# Mutating a minibinder against 5-hmdU DNA kinase

An arginine on a strand of 5-hmdU DNA kinase marks this binding site, which also offers hydrophobic side chains and several loop aspartates. All structures and effects on binding described here are computed, not measured.

Target sequence: MKYINVRGCNGSGKTTLLRCLARDPLCRVINVIVPDHKPIPVTYAPDGIAIIGDYTPAAAGATTAGLDRIKTQAAAKAVAELVGRDPDVKAVLFEGVVVSTIYGPWQEWSKANGGMIWAFLDTPLEVCLKRIQERNGGKPIKEDQVADKHRTIARVRDKALADGETVRDIHWETALKDIKAVIENLG

Starting minibinder: MTEDERRFRYFWRFNQQASDPPTEENIEAAARYVPEAQRERFRRLMREDGGAGRERVEREVEELLR

Modelled complex:
């Protein structure tokens, strides 16, 4: 099992968490070629960590990263599979807001690929909303849409648990420590 | 293999495939794993990686690190 899907709504800290893993100056970005899609950047960090997307500091100004920049679920699955086949890659991490609300297709993919860890950030809704508002310079945000996603993702987590999927809760205040522990325990 | 050797080999493998040249920060971090007497030569070689001579630079760096 190599796959870790980090899940959470807008403002939960998914992108920031993965950027912390890519702070190592030994990281390099490779554009991976998949069928019927433009090349997809993948960040390779030391010790066998790969992150789907460009999470290096040069990309830090982008509002979206990871799977939200990939046009189809098929392309996202294809790049994850290619990266996961590399024997030097021990962990494949990926995140996105849209993928976080999706259960069935990703549960099927997980089973077909030897399983994945469903890593849910437990960030409270009020913290998510505050973070989004701060990013937008205090401008109004669509709080109901964020709340709906937050609730949907909580339901996805409960369904994954009920179906016997490997679920891990990542505490938002210690997220980096928690995700590193998940990575270390993959083997 | 030491942890330092493992981290350097990881950097080197993926540097050869990377879309962009290494940044100054990438070079300095990798230089830590090069013997001290060879570090300034390593930095120069990595900075000269402008695309046109990439294959030559890669050979020279591999020889330097043996």
């Amino acid at each position: 099992m190599k796959y870790i899907n980090v899940r959470g709504c807008n403002g939960s800290g998914k992108t920031t968490l993965l950027r912390c893993l890519a702070r190592d100056p030994l990281c390099r970005v490779i554009n991976v070629i998949v069928p019927d899609h433009k090349p997809i950047p993948v960040t390779y960090a030391p010790d066998g960590i790969a992150i789907i997307g460009d999470y290096t500091p040069a990309a830090a100004g982008a509002t979206t990263a990871g799977l939200d920049r990939i046009k189809t679920q098929a392309a996202a699955k294809a790049v994850a599979e290619l990266v996961g086949r590399d024997p030097d890659v021990k962990a494949v991490l990926f995140e996105g807001v849209v993928v976080s609300t999706i259960y069935g297709p990703w549960q099927e993919w997980s089973k077909a690929n030897g399983g994945m860890i469903w890593a849910f950030l437990d960030t409270p809704l009020e913290v998510c909303l505050k973070r989004i508002q701060e990013r937008n310079g205090g401008k109004p945000i669509k709080e109901d849409q964020v709340a709906d996603k937050h609730r949907t993702i909580a339901r996805v987590r409960d369904k994954a648990l009920a179906d016997g999927e490997t679920v891990r809760d990542i505490h938002w205040e210690t997220a980096l420590k928690d995700i590193k522990a998940v990575i270390e325990n993959l083997g | 293999m030491t942890e330092d050797e493992r981290r350097f080999r990881y950097f080197w493998r993926f540097n050869q495939q990377a879309s962009d040249p290494p940044t100054e920060e990438n070079i300095e971090a990798a230089a830590r794993y090069v013997p001290e007497a060879q570090r300034e030569r390593f930095r120069r070689l990595m900075r000269e990686d402008g695309g046109a001579g990439r294959e030559r630079v890669e050979r020279e760096v591999e020889e330097l690190l043996r």

The 66-residue binder meets the target, including that arginine, Arg28, through its first two helices and the loop between them. Each design is made from, and compared with, the best one so far, called the reference.

## D20S

Weaker or stronger: the binder with D20S?

Result: Much stronger, by prediction, and it becomes the reference. In the binder's loop, Ser20 keeps the backbone hydrogen bond that aspartate makes to target Arg28. Binder Pro21 gains a backbone bond to that arginine, and binder Asn26 gains a bond to the backbone of target Cys27. The smaller, neutral serine may let the loop settle against the strand.

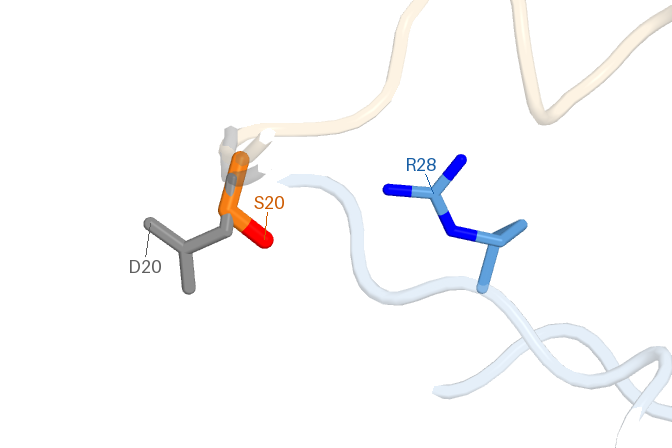
D20S beside target Arg28, with the old side chain gray, the new one orange and the target blue. Dashes in these pictures mark polar contacts in a single prediction; the description keeps to bonds found in a majority of the models.

## F14T

Does F14T make the association less stable?

Result: No, modelled stability is about the same, and the reference stays. On helix 1, threonine rests against target Ile30 and Tyr44 as phenylalanine does, suggesting that this patch does not require a ring.

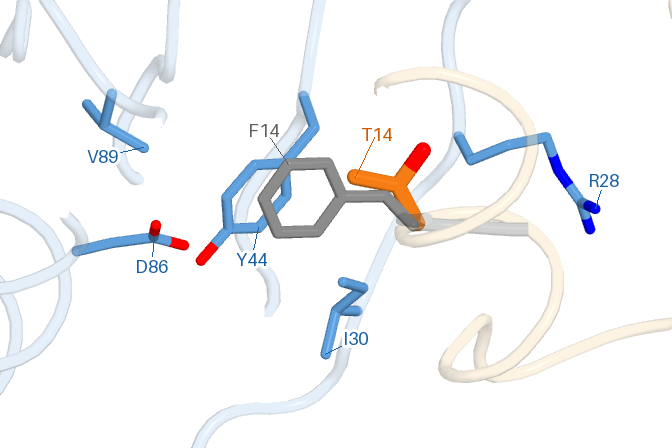
F14T with target Ile30 and Tyr44.

## R13Y+S19T+N26Q

Is R13Y+S19T+N26Q an upgrade?

Result: No, it is a large predicted downgrade and is dropped. Binder Tyr13 still touches target Asp88 but lacks arginine's salt bridges to it and Asp86. Binder Thr19 loses serine's hydrogen bonds to target Val29, and binder Gln26 bonds to target Cys27 but no longer Pro25. Loop contacts with target Arg28 also disappear. Any of these losses could contribute.

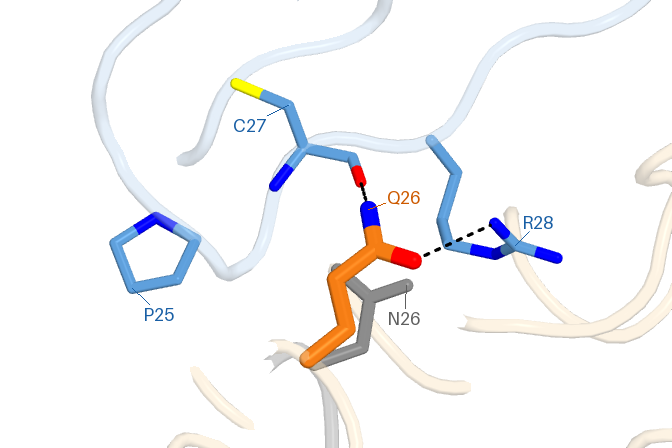
N26Q with target Pro25, Cys27 and Arg28.

## Y10L+R13K

Does the Y10L+R13K variant enhance binding?

Result: Yes, it enhances predicted binding, and both mutations join the reference. On helix 1, Leu10 keeps target Pro46 and Asp88 while giving up tyrosine's other contacts, and Lys13 preserves the salt bridges to target Asp86 and Asp88. Binder Arg9 now pairs with Asp88 too, and binder Asn26 bonds to target Arg28. Target Asp47 loses both an unfavorable neighbor, binder Glu3, and a salt bridge with binder Arg7. The helix may fit the acidic loop better, though neither mutation can be credited alone.

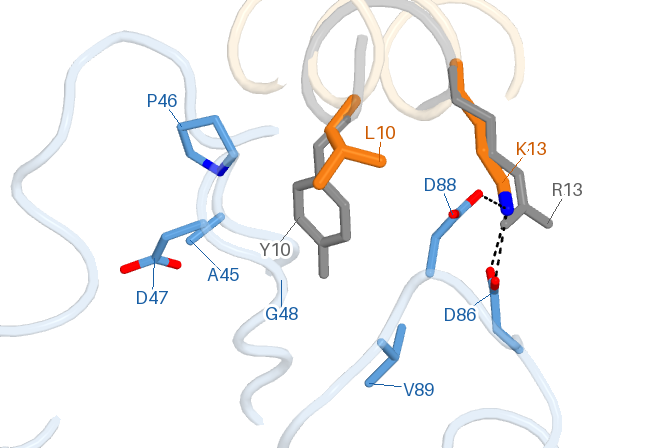
Y10L+R13K with target Pro46, Asp86 and Asp88.

## R9K+P22D+N26I

Should R9K+P22D+N26I go into affinity maturation?

Result: No; it is predicted to undermine binding severely. No reliable bound structure emerges, so explanations are tentative. Isoleucine cannot make binder Asn26's side-chain hydrogen bonds, the shorter Lys9 might miss target Asp88, and replacing binder Pro22 may loosen the loop.

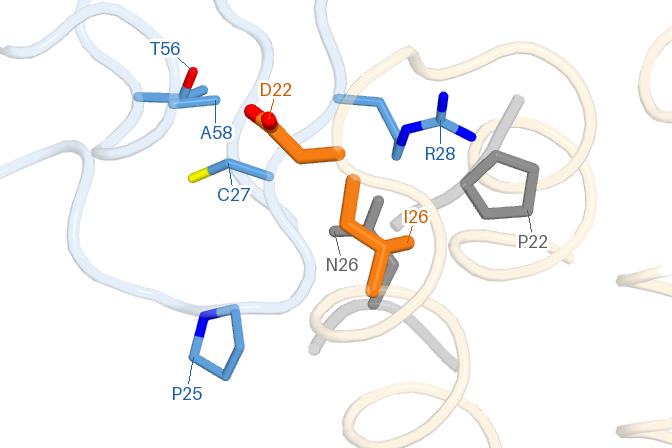
P22D+N26I laid onto the reference pose, with target Pro25, Cys27 and Arg28.

## K13R+F14Q+Q17G

Is the binder weaker or stronger with K13R+F14Q+Q17G?

Result: Much weaker in the model, so the reference stands. Binder Arg13 keeps lysine's salt bridges, but Gln14 loses target Ile30 and binder Gly17 only grazes it. The links from binder Arg9 to target Asp88 and binder Asn26 to target Arg28 also vanish. Uncovering hydrophobic Ile30 is one plausible cost.

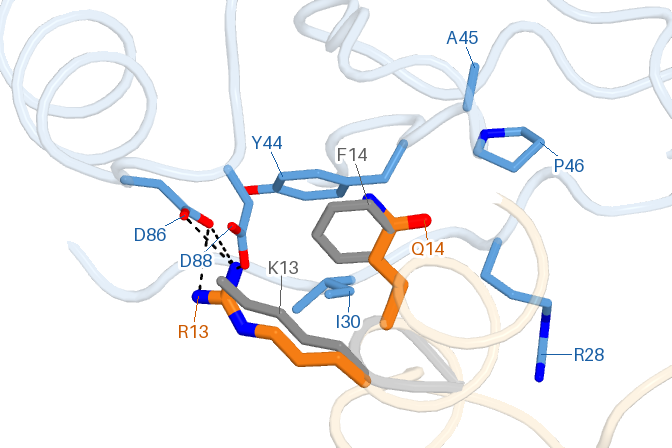
K13R+F14Q with target Ile30, Tyr44, Asp86 and Asp88.

## R9A+Y33L

Does R9A+Y33L destabilize the complex?

Result: Yes, the computed association is far less stable, and the design is discarded. Its placement is uncertain, but alanine cannot reproduce binder Arg9's salt bridge to target Asp88. On helix 2, leucine may fall short of target Leu26, which binder Tyr33 reaches.

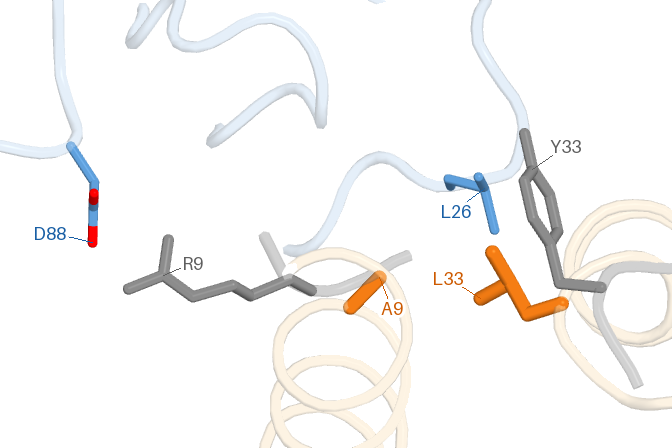
R9A+Y33L laid onto the reference pose, with target Leu26 and Asp88.

## L10Y+K13I

Does L10Y+K13I count as an upgrade?

Result: No, the prediction is a steep downgrade, and neither mutation is kept. The binder has no dependable docking position. Earlier designs accommodate Tyr10, so suspicion falls on binder Ile13, which offers no charge to target Asp86 and Asp88, although it is not tested alone.

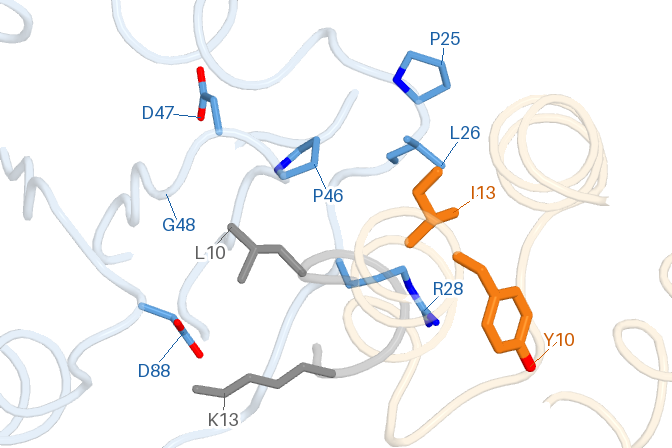
L10Y+K13I laid onto the reference pose, with target Pro46 and Asp88.

## Q17V+E25K+A29L

Does Q17V+E25K+A29L enhance binding to the kinase?

Result: No, it greatly reduces expected binding and is set aside. The new contacts cannot be established. In the reference, binder Ala29 sits against target Pro25 and Leu26, where leucine might be too bulky. Binder Val17 could disturb packing on target Ile30, while E25K reverses a charge at the rim.

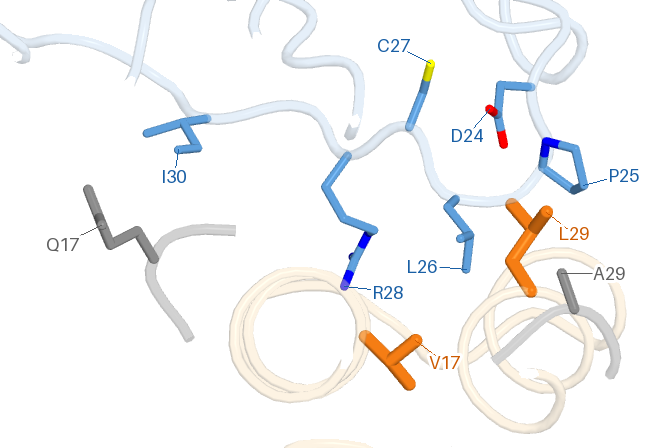
Q17V+A29L laid onto the reference pose, with target Pro25, Leu26 and Ile30.

## R6E+L10M

Does R6E+L10M belong in affinity maturation?

Result: Optional; predicted binding seems unaffected, and the reference is retained. Binder Met10, hydrophobic like leucine, touches the same target residues, Pro46 and Asp88. Binder Glu6 brings a like charge near that aspartate, while binder Lys13 gains packing against it. These effects may be small or may cancel.

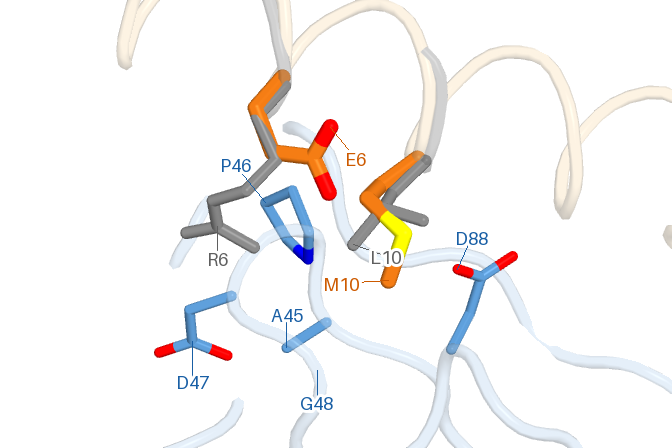
R6E+L10M with target Pro46 and Asp88.

## R6V+F14I

Weaker or stronger: the design carrying R6V+F14I?

Result: Far weaker, as computed, and it goes no further. Its bound arrangement is unresolved. Binder Arg6 only brushes target Pro46, and position 14 tolerates threonine, so the old contacts do not readily explain this. Two added beta-branched residues might strain helix 1.

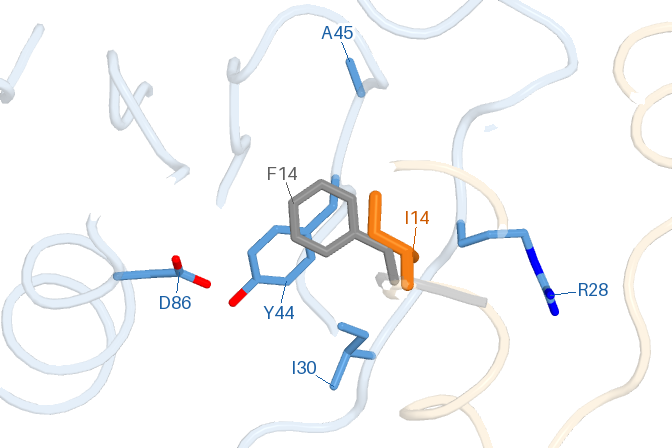
F14I laid onto the reference pose, with target Ile30 and Tyr44.

## F14Y+E48Q+E58A

Does F14Y+E48Q+E58A make the association less stable?

Result: No, it becomes more stable in the model, and all three mutations enter the reference. Binder Tyr14 still lies against target Ile30 and Tyr44 and adds a hydrogen bond to Asp86. Binder positions 48 and 58, on helices 3 and 4, make no lasting target contact, but removing their negative charges may help near an acidic site. The contributions cannot be separated.

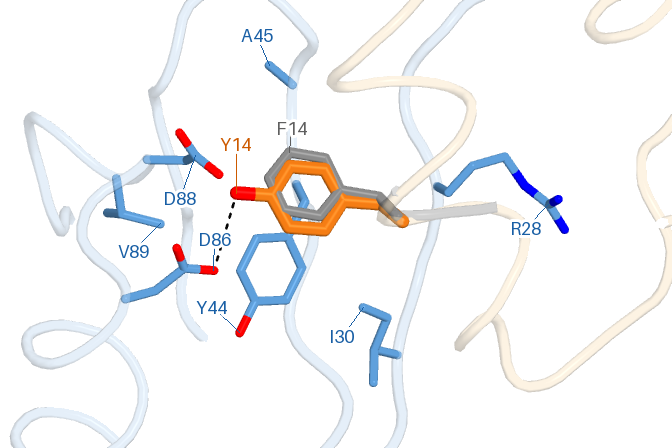
F14Y with target Ile30, Tyr44 and Asp86.

## Y14Q+P21A+N26Q

Is Y14Q+P21A+N26Q an upgrade?

Result: No, it is a major modelled downgrade, leaving the reference unchanged. Binder Gln14 keeps target Tyr44 but loses Ile30 and Asp86. Binder Ala21 loses the backbone bond to target Arg28, perhaps because proline holds the loop in shape. Binder Gln26, longer than asparagine, again misses the backbone of target Pro25.

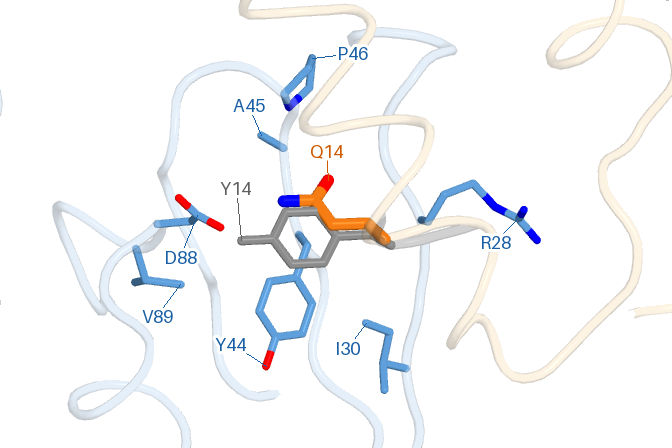
Y14Q with target Ile30 and Tyr44.

## L10I

Does the L10I variant enhance binding?

Result: No, predicted binding is essentially unaltered, and leucine stays. Binder Ile10 touches target Pro46 but not Asp88, while binder Tyr14 gains packing against target Asp86. Position 10 appears to accept several aliphatic shapes.

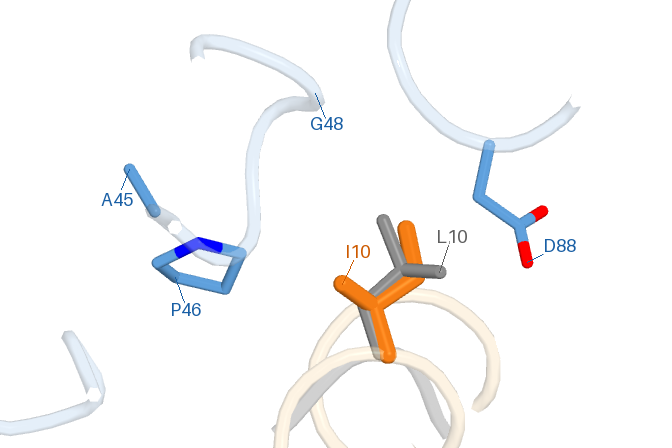
L10I with target Pro46 and Asp88.

## R7F+N15Y

Should R7F+N15Y go into affinity maturation?

Result: No; it is expected to undermine binding badly. No trustworthy complex is available to show why. Phenylalanine cannot replace binder Arg7's salt bridge to target Asp24, and tyrosine may crowd target Arg28 where the compact binder Asn15 makes a hydrogen bond.

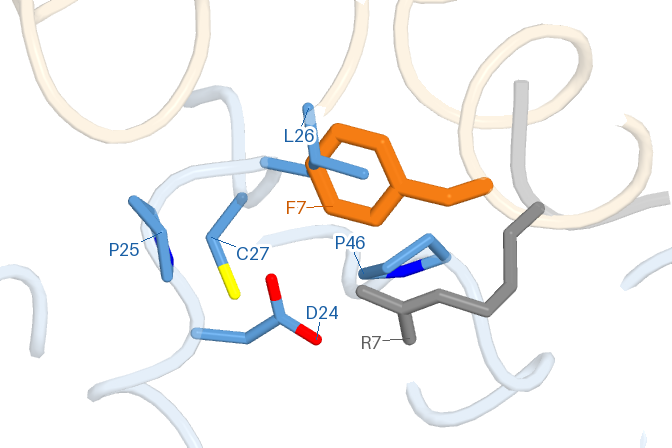
R7F laid onto the reference pose, with target Asp24 and Pro46.

## Q17I+A18E

Does Q17I+A18E leave the binder weaker or stronger?

Result: Much weaker, by prediction, so the reference holds. Where this design sits is unclear. Binder Ala18 nestles against target Arg28, and glutamate may be too large there despite its complementary charge. Branched isoleucine may also fit target Ile30 less well than binder Gln17 does.

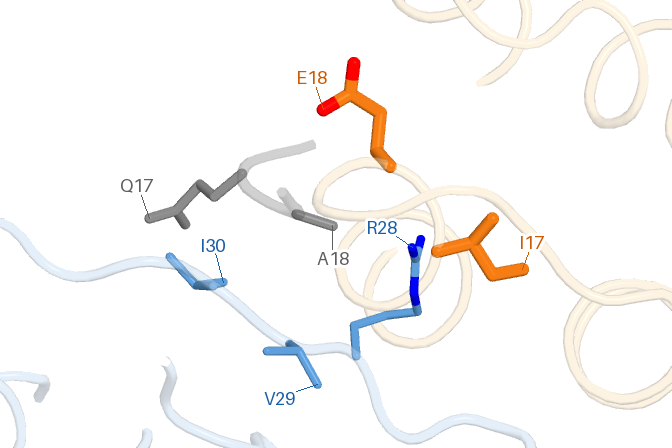
Q17I+A18E laid onto the reference pose, with target Arg28, Val29 and Ile30.

## What does this target want from a binder?

The best design, D20S+Y10L+R13K+F14Y+E48Q+E58A, is predicted to bind far better than the start.

Final sequence: MTEDERRFRLFWKYNQQASSPPTEENIEAAARYVPEAQRERFRRLMRQDGGAGRERVAREVEELLR

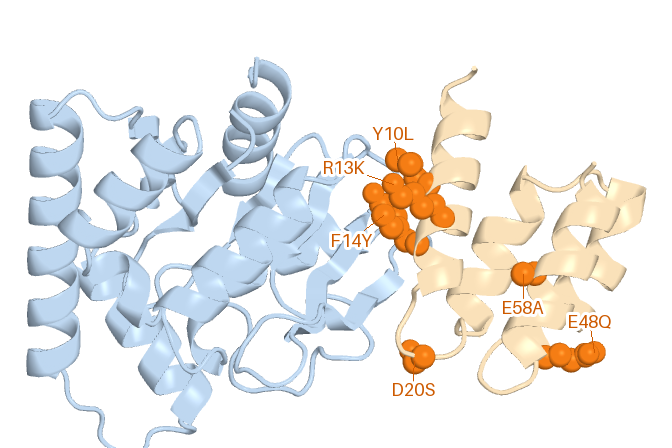
The final complex, with the target pale blue, the binder pale orange and side chains that differ from the start as orange spheres.

On binder helix 1, the predictions favor positive charges at positions 7, 9 and 13, facing target Asp24, Asp86 and Asp88. Position 10 suits leucine, methionine or isoleucine against target Pro46. Position 14 should cover target Ile30 and Tyr44, and tyrosine also reaches Asp86.

Along the target strand, they favor compact binder residues: Asn15 and Ala18 against target Arg28, and Ser19, Ser20 and Pro21 making backbone hydrogen bonds to target Val29 and Arg28. Binder Gln17 helps cover target Ile30. On helix 2, Asn26 bonds to the target backbone, while Ala29 and Tyr33 cover target Leu26.

The predictions disfavor designs that remove those positive charges, put glutamine at 14 or 26, replace Gln17, or enlarge the small contact residues. These warnings all come from combined mutations, so each is an inference about the individual position.